User: The target is an integrase-like protein from Serpentinicella alkaliphila, possibly a single domain of it.

Target sequence: MSQLLEKMKMDLTLNEYSPNTQKTYLDNVSHLSKHFAKPPGLLTEDDIRDYLFHSITVRKLSSSFVNTAYSAIKFFFETTLGRDWNM

Starting nanobody, numbered sequentially along the chain: QVQLQESGGGLVQPGGSLRLSCAASGRTSSIYAASWFRQAPGKEREFVATAFWRSGNTFYADSVQGRFTVSRDNAKNTVYLQMNSLKPEDTAVYYCAIDTDTSYSSGFDYWGQGTQVTVSS

The predicted pose of the binder on its target:
């Protein structure tokens, strides 16, 4: 697990997320990073928008799945990376 | 409104190559994504590849990964599908589709009429 994903795990623990939620969030960011072949810190807002668009329109993933992915990514950017999130 | 015209289909032997083109005309300033889909007789239409206009990101179906390349020319409002190492199972009508809306609830707004690709010895 990358240094940023280790930090994300610590951030999730400190924010009192359940172990199951922690795993789901980490898996979402890990899959996103693997999809683009980029370290998590190099993911851009465009990468995320394109990924979510594809998930909805092509993969036809449920709204519940997409909302969870969105929440995981938002947490990563805002809390772990300390970046503004305007998606 | 946007009009799409596919071209470049044809008959090719297994292992061969084809390059499909999809030219967009009309109100093209808001194109967000362009995709290729295909439909074989008696089967459901399936996703092949997508190119995103601004980012340049691309996505591929597992069945074509490594063999097909989607690309675009923003100046010409054209998306391409380079198909290499073609197999009989790639035989289908190939459709170009574009989306001009970044809403996650939207499907593809515009579709071409399709171009036939036949891979046969």
């Amino acid at each position: 697990m990358s240094q940023l994903l280790e930090k994300m795990k610590m951030d999730l623990t400190l924010n009192e997320y359940s172990p199951n939620t922690q795993k789901t969030y980490l898996d979402n960011v890990s899959h996103l990073s693997k999809h683009f072949a980029k370290p998590p810190g190099l993911l851009t807002e465009d990468d995320i928008r394109d990924y979510l668009f594809h998930s909805i329109t092509v993969r036809k993933l449920s709204s519940s799945f997409v909302n969870t992915a969105y929440s995981a990514i938002k947490f990563f950017f805002e809390t772990t990376l300390g970046r503004d999130w305007n998606m | 409104q946007v009009q799409l015209q596919e071209s470049g289909g044809g008959l090719v032997q297994p292992g061969g190559s084809l390059r499909l083109s999809c030219a967009a005309s009309g109100r093209t300033s808001s194109i967000y994504a362009a995709s290729w889909f295909r439909q074989a007789p008696g089967k459901e239409r399936e996703f092949v590849a997508t190119a995103f206009w601004r980012s340049g990101n691309t996505f591929y179906a597992d069945s074509v990964q490594g063999r097909f390349t989607v690309s675009r020319d923003n100046a010409k409002n054209t998306v391409y599908l380079q198909m290499n190492s073609l197999k009989p199972e790639d035989t289908a009508v190939y459709y170009c589709a574009i989306d001009t809306d970044t809403s996650y609830s939207s499907g593809f707004d515009y579709w071409g009429q399709g171009t036939q690709v036949t891979v046969s010895s």

Reply: All the structures and binding outcomes discussed here come from computer prediction, not from measurement.

User: What does the first step, Y32V/F52K/R54K in the nanobody, do?

Reply: Computed binding goes down sharply. In the starting design, Y32 in CDR1 lies against target R49 and F53 and hydrogen-bonds to D50. In CDR2, F52 rests on target D50 and F53, and R54 forms a salt bridge with target D46. The variant has no reliable placement, plausibly because lysine preserves the charge at 54 but nothing replaces the aromatic rings.

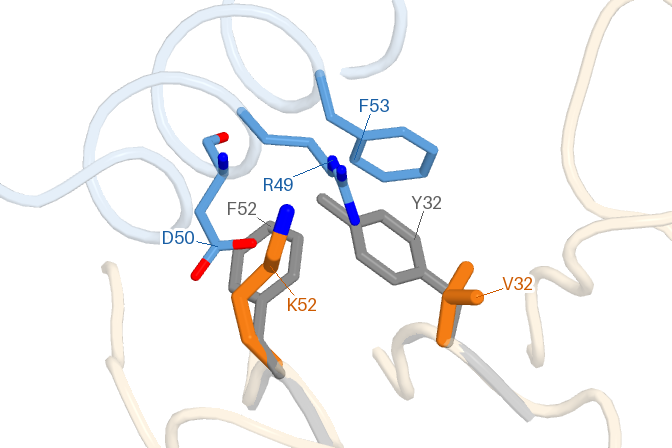
F52K and Y32V are overlaid on the earlier pose near target R49, D50 and F53, with old side chains gray, new ones orange and target residues blue. Dashes in these pictures mark polar contacts in a single prediction; the discussion ignores those that don't recur across predictions.

User: What about T50E/N57Y, both in CDR2?

Reply: The modelled interface deteriorates. Binder T50 only grazes target V58, while N57 hydrogen-bonds to target D47 and D50. The variant's position is uncertain, but glutamate may be unwelcome near these acids, and tyrosine may not fit where the small amide does.

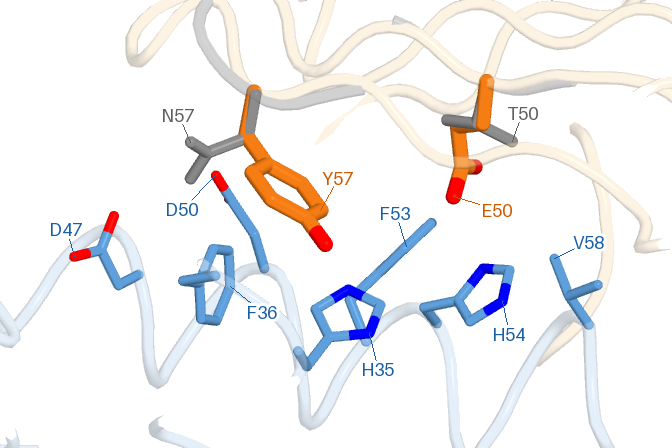
N57Y and T50E are superimposed on the earlier pose, with target D47, D50, H54 and V58.

User: And F52G/D101V/Y104W?

Reply: This is expected to reduce affinity greatly, and no dependable pose emerges. Glycine removes the ring at binder position 52. In CDR3, D101 has little contact to lose, but tryptophan enlarges a side chain already nestled against target L52, F53 and I56. Either lost packing or crowding could be responsible.

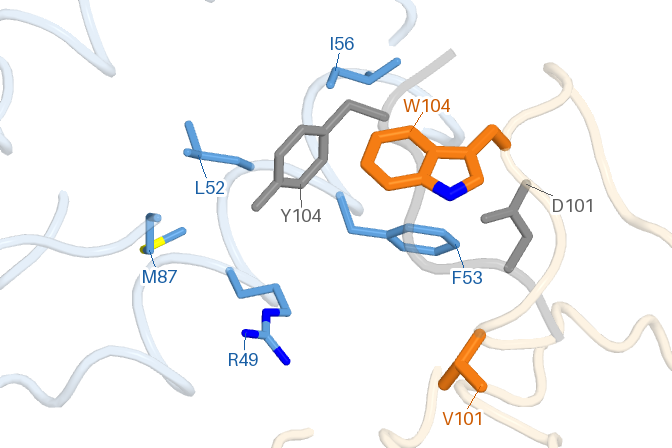
Y104W and D101V are placed on the earlier pose beside target L52, F53 and I56.

User: How does S30G/F52Y/T102S fare?

Reply: The modelled interface improves, and this becomes the parent sequence. Binder Y52 keeps the ring against target D50 and F53, S102 gains contact with target R49, and Y32 adds a hydrogen bond to the backbone of target D50. Position 30 stays out of steady contact. The gains apparently outweigh some packing lost by binder F59 and Y104, though no single substitution can be credited.

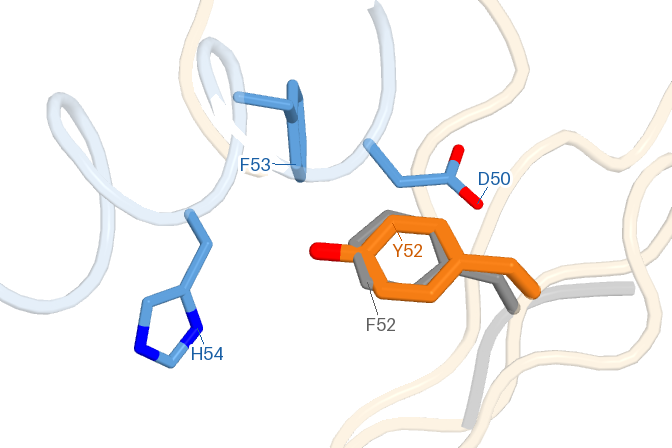
F52Y is shown with target D50, F53 and H54.

User: What happens with S55V/F59R/S106Y/G107V?

Reply: The predicted effect is strongly negative. In the parent sequence, S55 hydrogen-bonds to target D50, which valine's side chain cannot do, and F59 lies on target H35 and F36, a surface that probably suits a ring better than a charge. Binder S106 and G107 merely brush target T57. With no trustworthy pose, these causes cannot be separated.

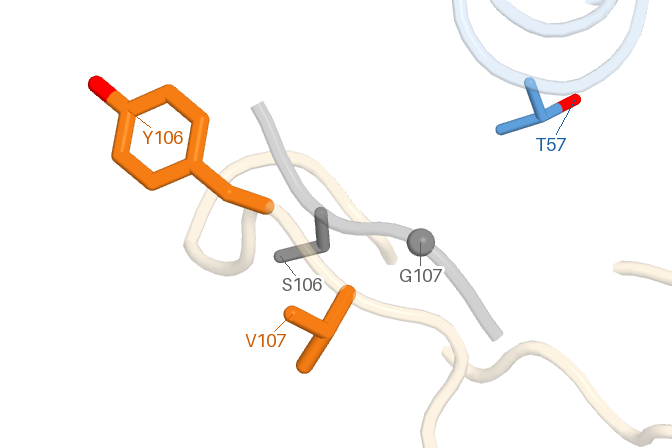
S106Y and G107V are overlaid on the earlier pose near target T57.

User: Suppose the substitutions are Y52L/Y104F/G107Y/F108Y.

Reply: Computed binding goes down a long way, and the nanobody cannot be placed with confidence. Leucine takes away the flat ring at 52, and tyrosine adds considerable bulk at 107. The subtler swaps alter binder Y104, which contacts target R49, L52, I56 and M87, and binder F108, which covers target F53 and T57. The missing ring is one plausible cause.

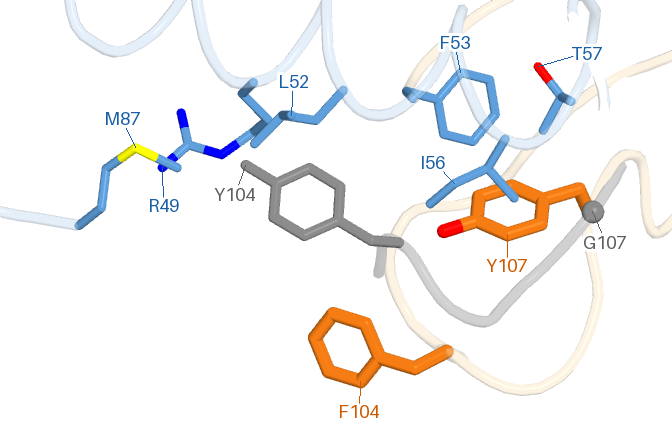
Y104F and G107Y are set on the earlier pose among target R49, L52, F53, I56, T57 and M87.

User: What about Y52F/D101S/F108A?

Reply: It is expected to reduce affinity. Binder F52 and T50 gain contact with target H54, framework F37 meets target V58, and S101 skims target F53. However, alanine gives up binder F108's packing on target F53 and T57, binder Y32 and Y104 leave target R49, and Y32 loses its backbone hydrogen bond. These losses seem to dominate.

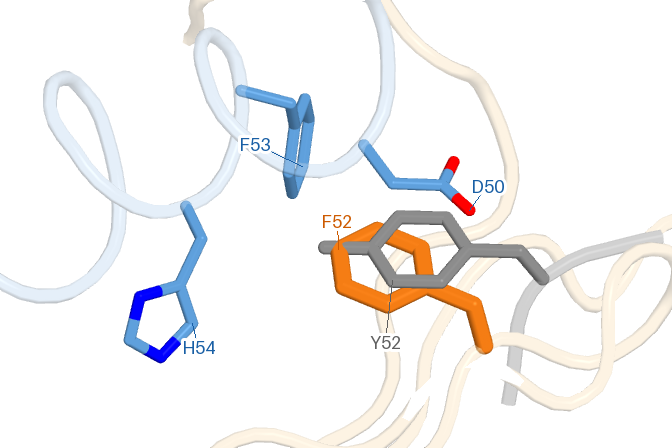
Y52F appears beside target D50, F53 and H54.

User: And D99A/Y104T, in CDR3?

Reply: Computed binding goes up, making this the parent sequence. Binder A99 contacts target F53 as the aspartate did, and F59 recovers its packing on target D50 and H54. T104 keeps none of the tyrosine's contacts, so the gain is not obvious from contacts alone. Removing a charge beside the hydrophobic target F53 may help.

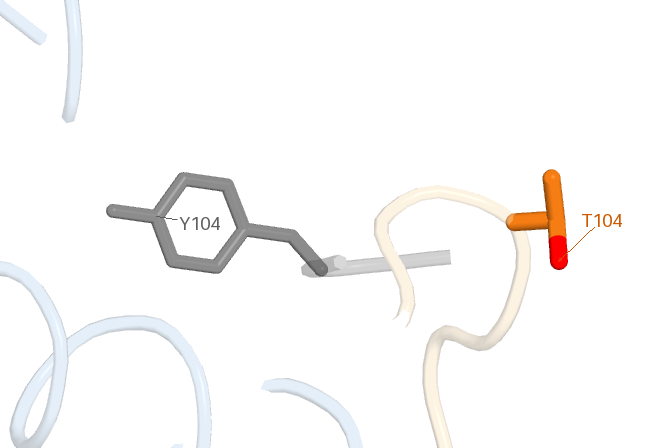
Y104T is shown with the old binder laid onto the new pose, and no target residue close enough to draw.

User: What does Y32K/F59Y/S106Y do?

Reply: The modelled interface deteriorates badly, leaving no credible pose. Binder Y32 packs against target R49 and F53 and hydrogen-bonds to D50; lysine could pair with that acid, but lacks the ring and may be repelled by R49. F59Y adds a hydroxyl where the binder meets target H35, F36, D50 and H54, and S106Y adds bulk near target I56 and T57. Any of these might contribute.

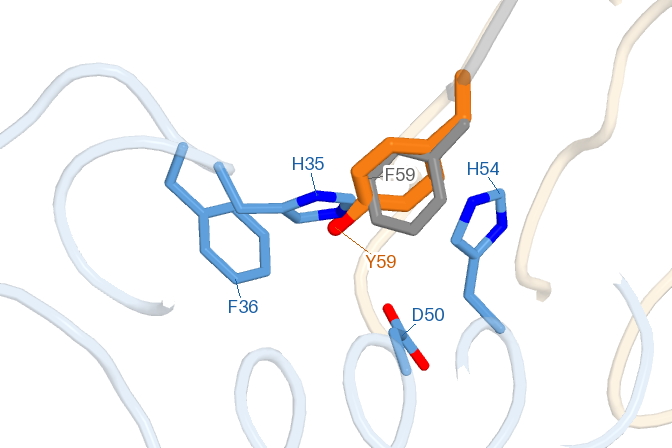
F59Y is superimposed on the earlier pose with target H35, F36, D50 and H54.

User: How about Y32F/Y52G?

Reply: The predicted effect is negative, and large. Binder F32 still lies on target R49 and F53, but the hydrogen bonds to both are reduced to packing alone at R49 and disappear at D50. G52 hardly reaches target D50 and loses F53 altogether. This suggests that the hydroxyl at 32, the ring at 52, or both are important.

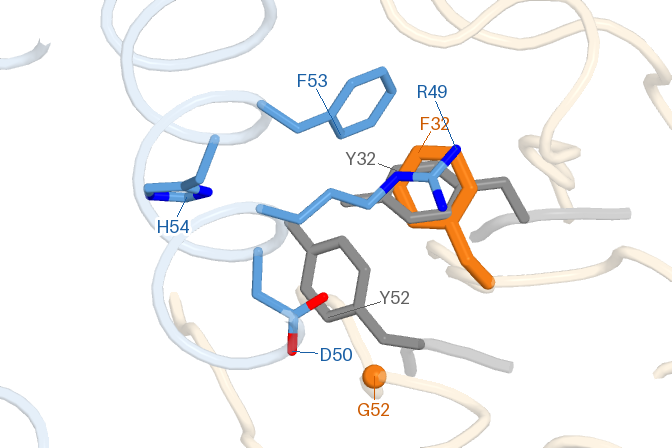
Y32F and Y52G are drawn with target R49, D50, F53 and H54.

User: What comes of Y52F/R54S/D101S/F108L?

Reply: This is expected to enhance affinity, and it becomes the parent sequence. The pose shifts: binder F52 extends to target H54, T50 packs against and hydrogen-bonds to that histidine, and F37 reaches target V58. Binder Y32 gives up target R49 and its bond to the D50 backbone, while S101 and L108 touch the target only lightly.

Binder R54, by now without its salt bridge, sat near the like-charged target R49, so serine may relieve repulsion. Y52F/D101S also appeared in the unfavorable step with F108A, so the difference could lie in R54S, the leucine or the changed parent sequence.

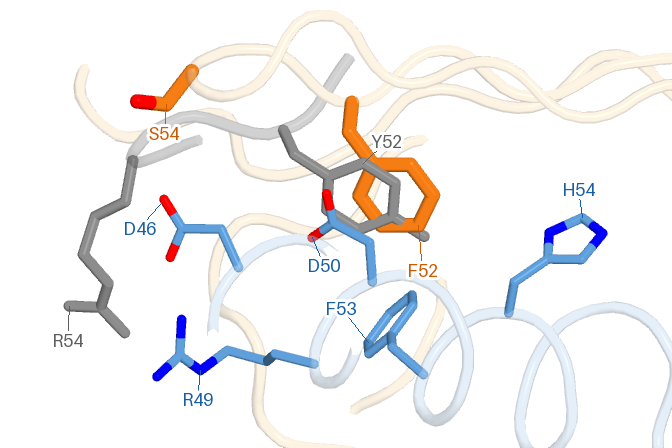
Y52F and R54S are shown near target D46, R49, D50, F53 and H54.

User: And A99Y/G107V?

Reply: Computed binding is essentially unchanged, so the parent sequence stays. Binder Y99 spreads from target F53 to T57 and V58, and V107 settles on target T57. Meanwhile binder T104, which reaches target T57 in the parent sequence, loses that contact. The added bulk may largely trade one contact for another.

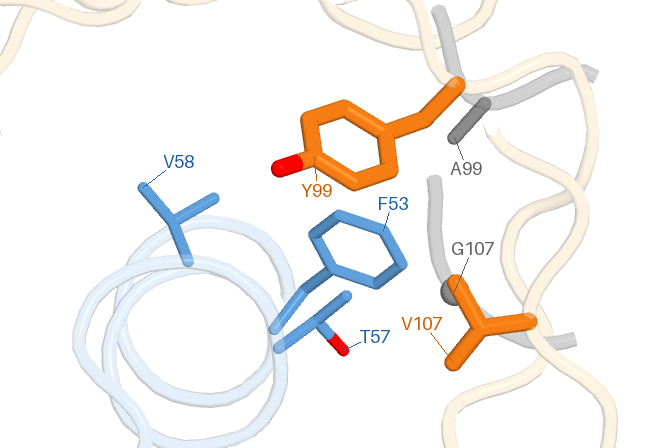
A99Y and G107V are drawn with target F53, T57 and V58.

User: What is the result of S35Y/F59N/S102A/S103A?

Reply: The modelled interface deteriorates markedly. Binder Y35 gains packing on target F53, H54 and V58 and a hydrogen bond to H54, but binder T50 and F52 lose that histidine. N59 retains only target H35, where phenylalanine also covered F36, D50, Y51 and H54. The alanines contact the target much as the serines did. The likely costs are the lost ring at 59 and the rearrangement around target H54.

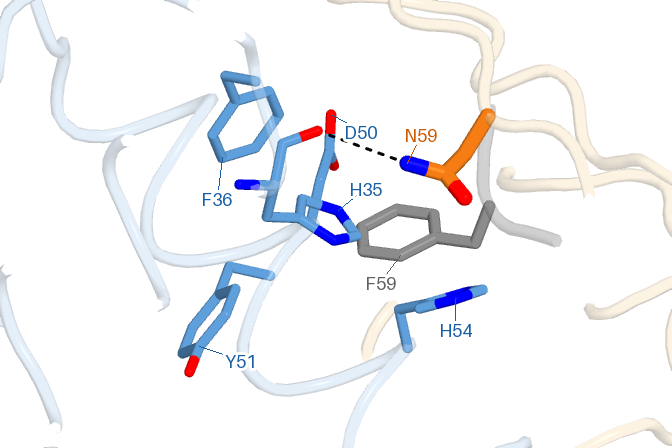
F59N is shown against target H35, F36, D50, Y51 and H54.

User: What about Y32W/A99I?

Reply: The pair is expected to reduce affinity substantially. Both new side chains contact target F53, but W32 lacks tyrosine's hydrogen bond to target D50, and binder T104 comes away from target F53, I56 and T57. Since a step with tyrosine at 99 was neutral, size there is unlikely to be the whole explanation.

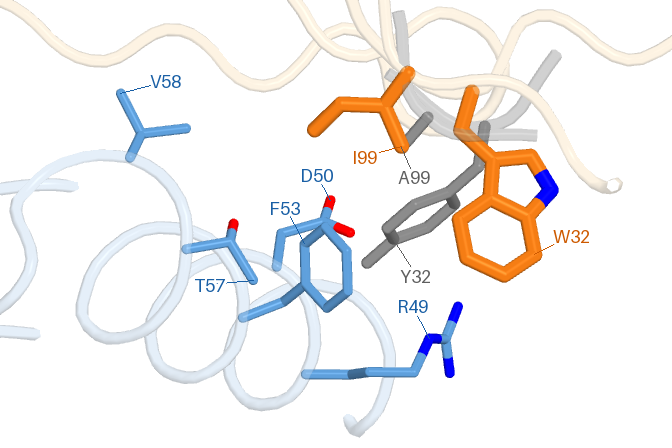
Y32W and A99I appear with target R49, D50, F53, T57 and V58.

User: How does G30S/A33Y/T104Y turn out?

Reply: Computed binding goes down steeply. Binder position 30 still makes no steady contact. Y33, replacing an alanine that grazed target F53, hydrogen-bonds to target T57 and meets V58. Y104 keeps target F53 and I56 but not T57, and binder A99 loses target F53. Earlier parent sequences accommodated Y104, so crowding from the two tyrosines together is possible, but the contacts do not settle it.

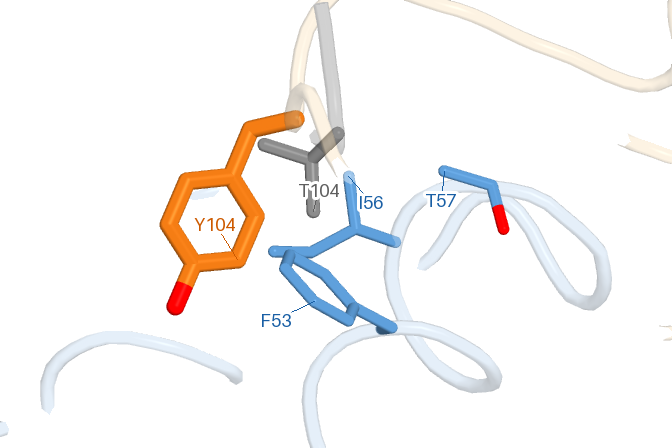
T104Y is drawn beside target F53, I56 and T57.

User: And Y32W/S101Q?

Reply: The predicted effect is heavily negative. Binder W32 again keeps target F53 without the hydrogen bond to D50, and Q101 loses serine's light touch on target F53. Binder A99 and T104 also slip off that ring, and T104 leaves target I56. The similar losses in both tryptophan variants point toward position 32, although it never changes alone.

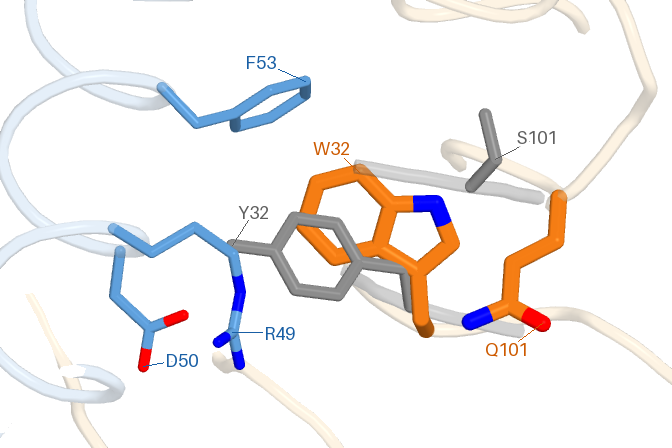
Y32W and S101Q are shown near target R49, D50 and F53.

User: Which design is best overall?

Reply: The parent sequence established by Y52F/R54S/D101S/F108L. Relative to the start it carries S30G/R54S/D99A/D101S/T102S/Y104T/F108L, with phenylalanine restored at 52. Its computed binding is far higher, and its interface is predicted with confidence.

Its sequence is: QVQLQESGGGLVQPGGSLRLSCAASGRTSGIYAASWFRQAPGKEREFVATAFWSSGNTFYADSVQGRFTVSRDNAKNTVYLQMNSLKPEDTAVYYCAIATSSSTSSGLDYWGQGTQVTVSS

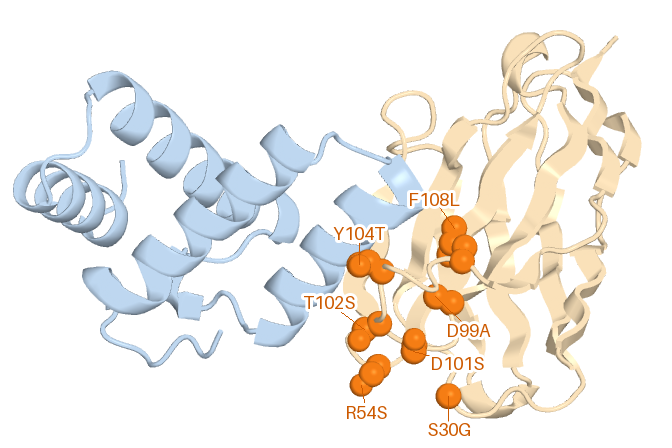
The whole final complex has the target in pale blue and the binder in pale orange, with side chains that differ from the start as orange spheres.

User: So what does this target want from a binder?

Reply: The predictions favor aromatic packing and neutral hydrogen-bonding groups on a helical surface centered on target D50, F53 and H54. On the binder, that means tyrosine at 32 to bond with D50 and cover F53, phenylalanine or tyrosine at 52, and phenylalanine at 59 to span target H35, F36, D50, Y51 and H54. Small polar binder residues complete the network: S55 and N57 bond to target D50, N57 also to D47, and T50 to H54. Framework F37 and F47 cover target V58.

In CDR3, the best model uses compact, uncharged side chains, with A99 on target F53, S102 on R49, and T104 on F53, I56 and T57. The predictions disfavor replacing binder Y32 or F59 and losing the ring at 52, while extra bulk at 33, 35 or 99 comes with no net gain despite new contacts. A positive charge at binder position 54, near target R49, appears dispensable. Because every step combines substitutions, each of these preferences remains an inference.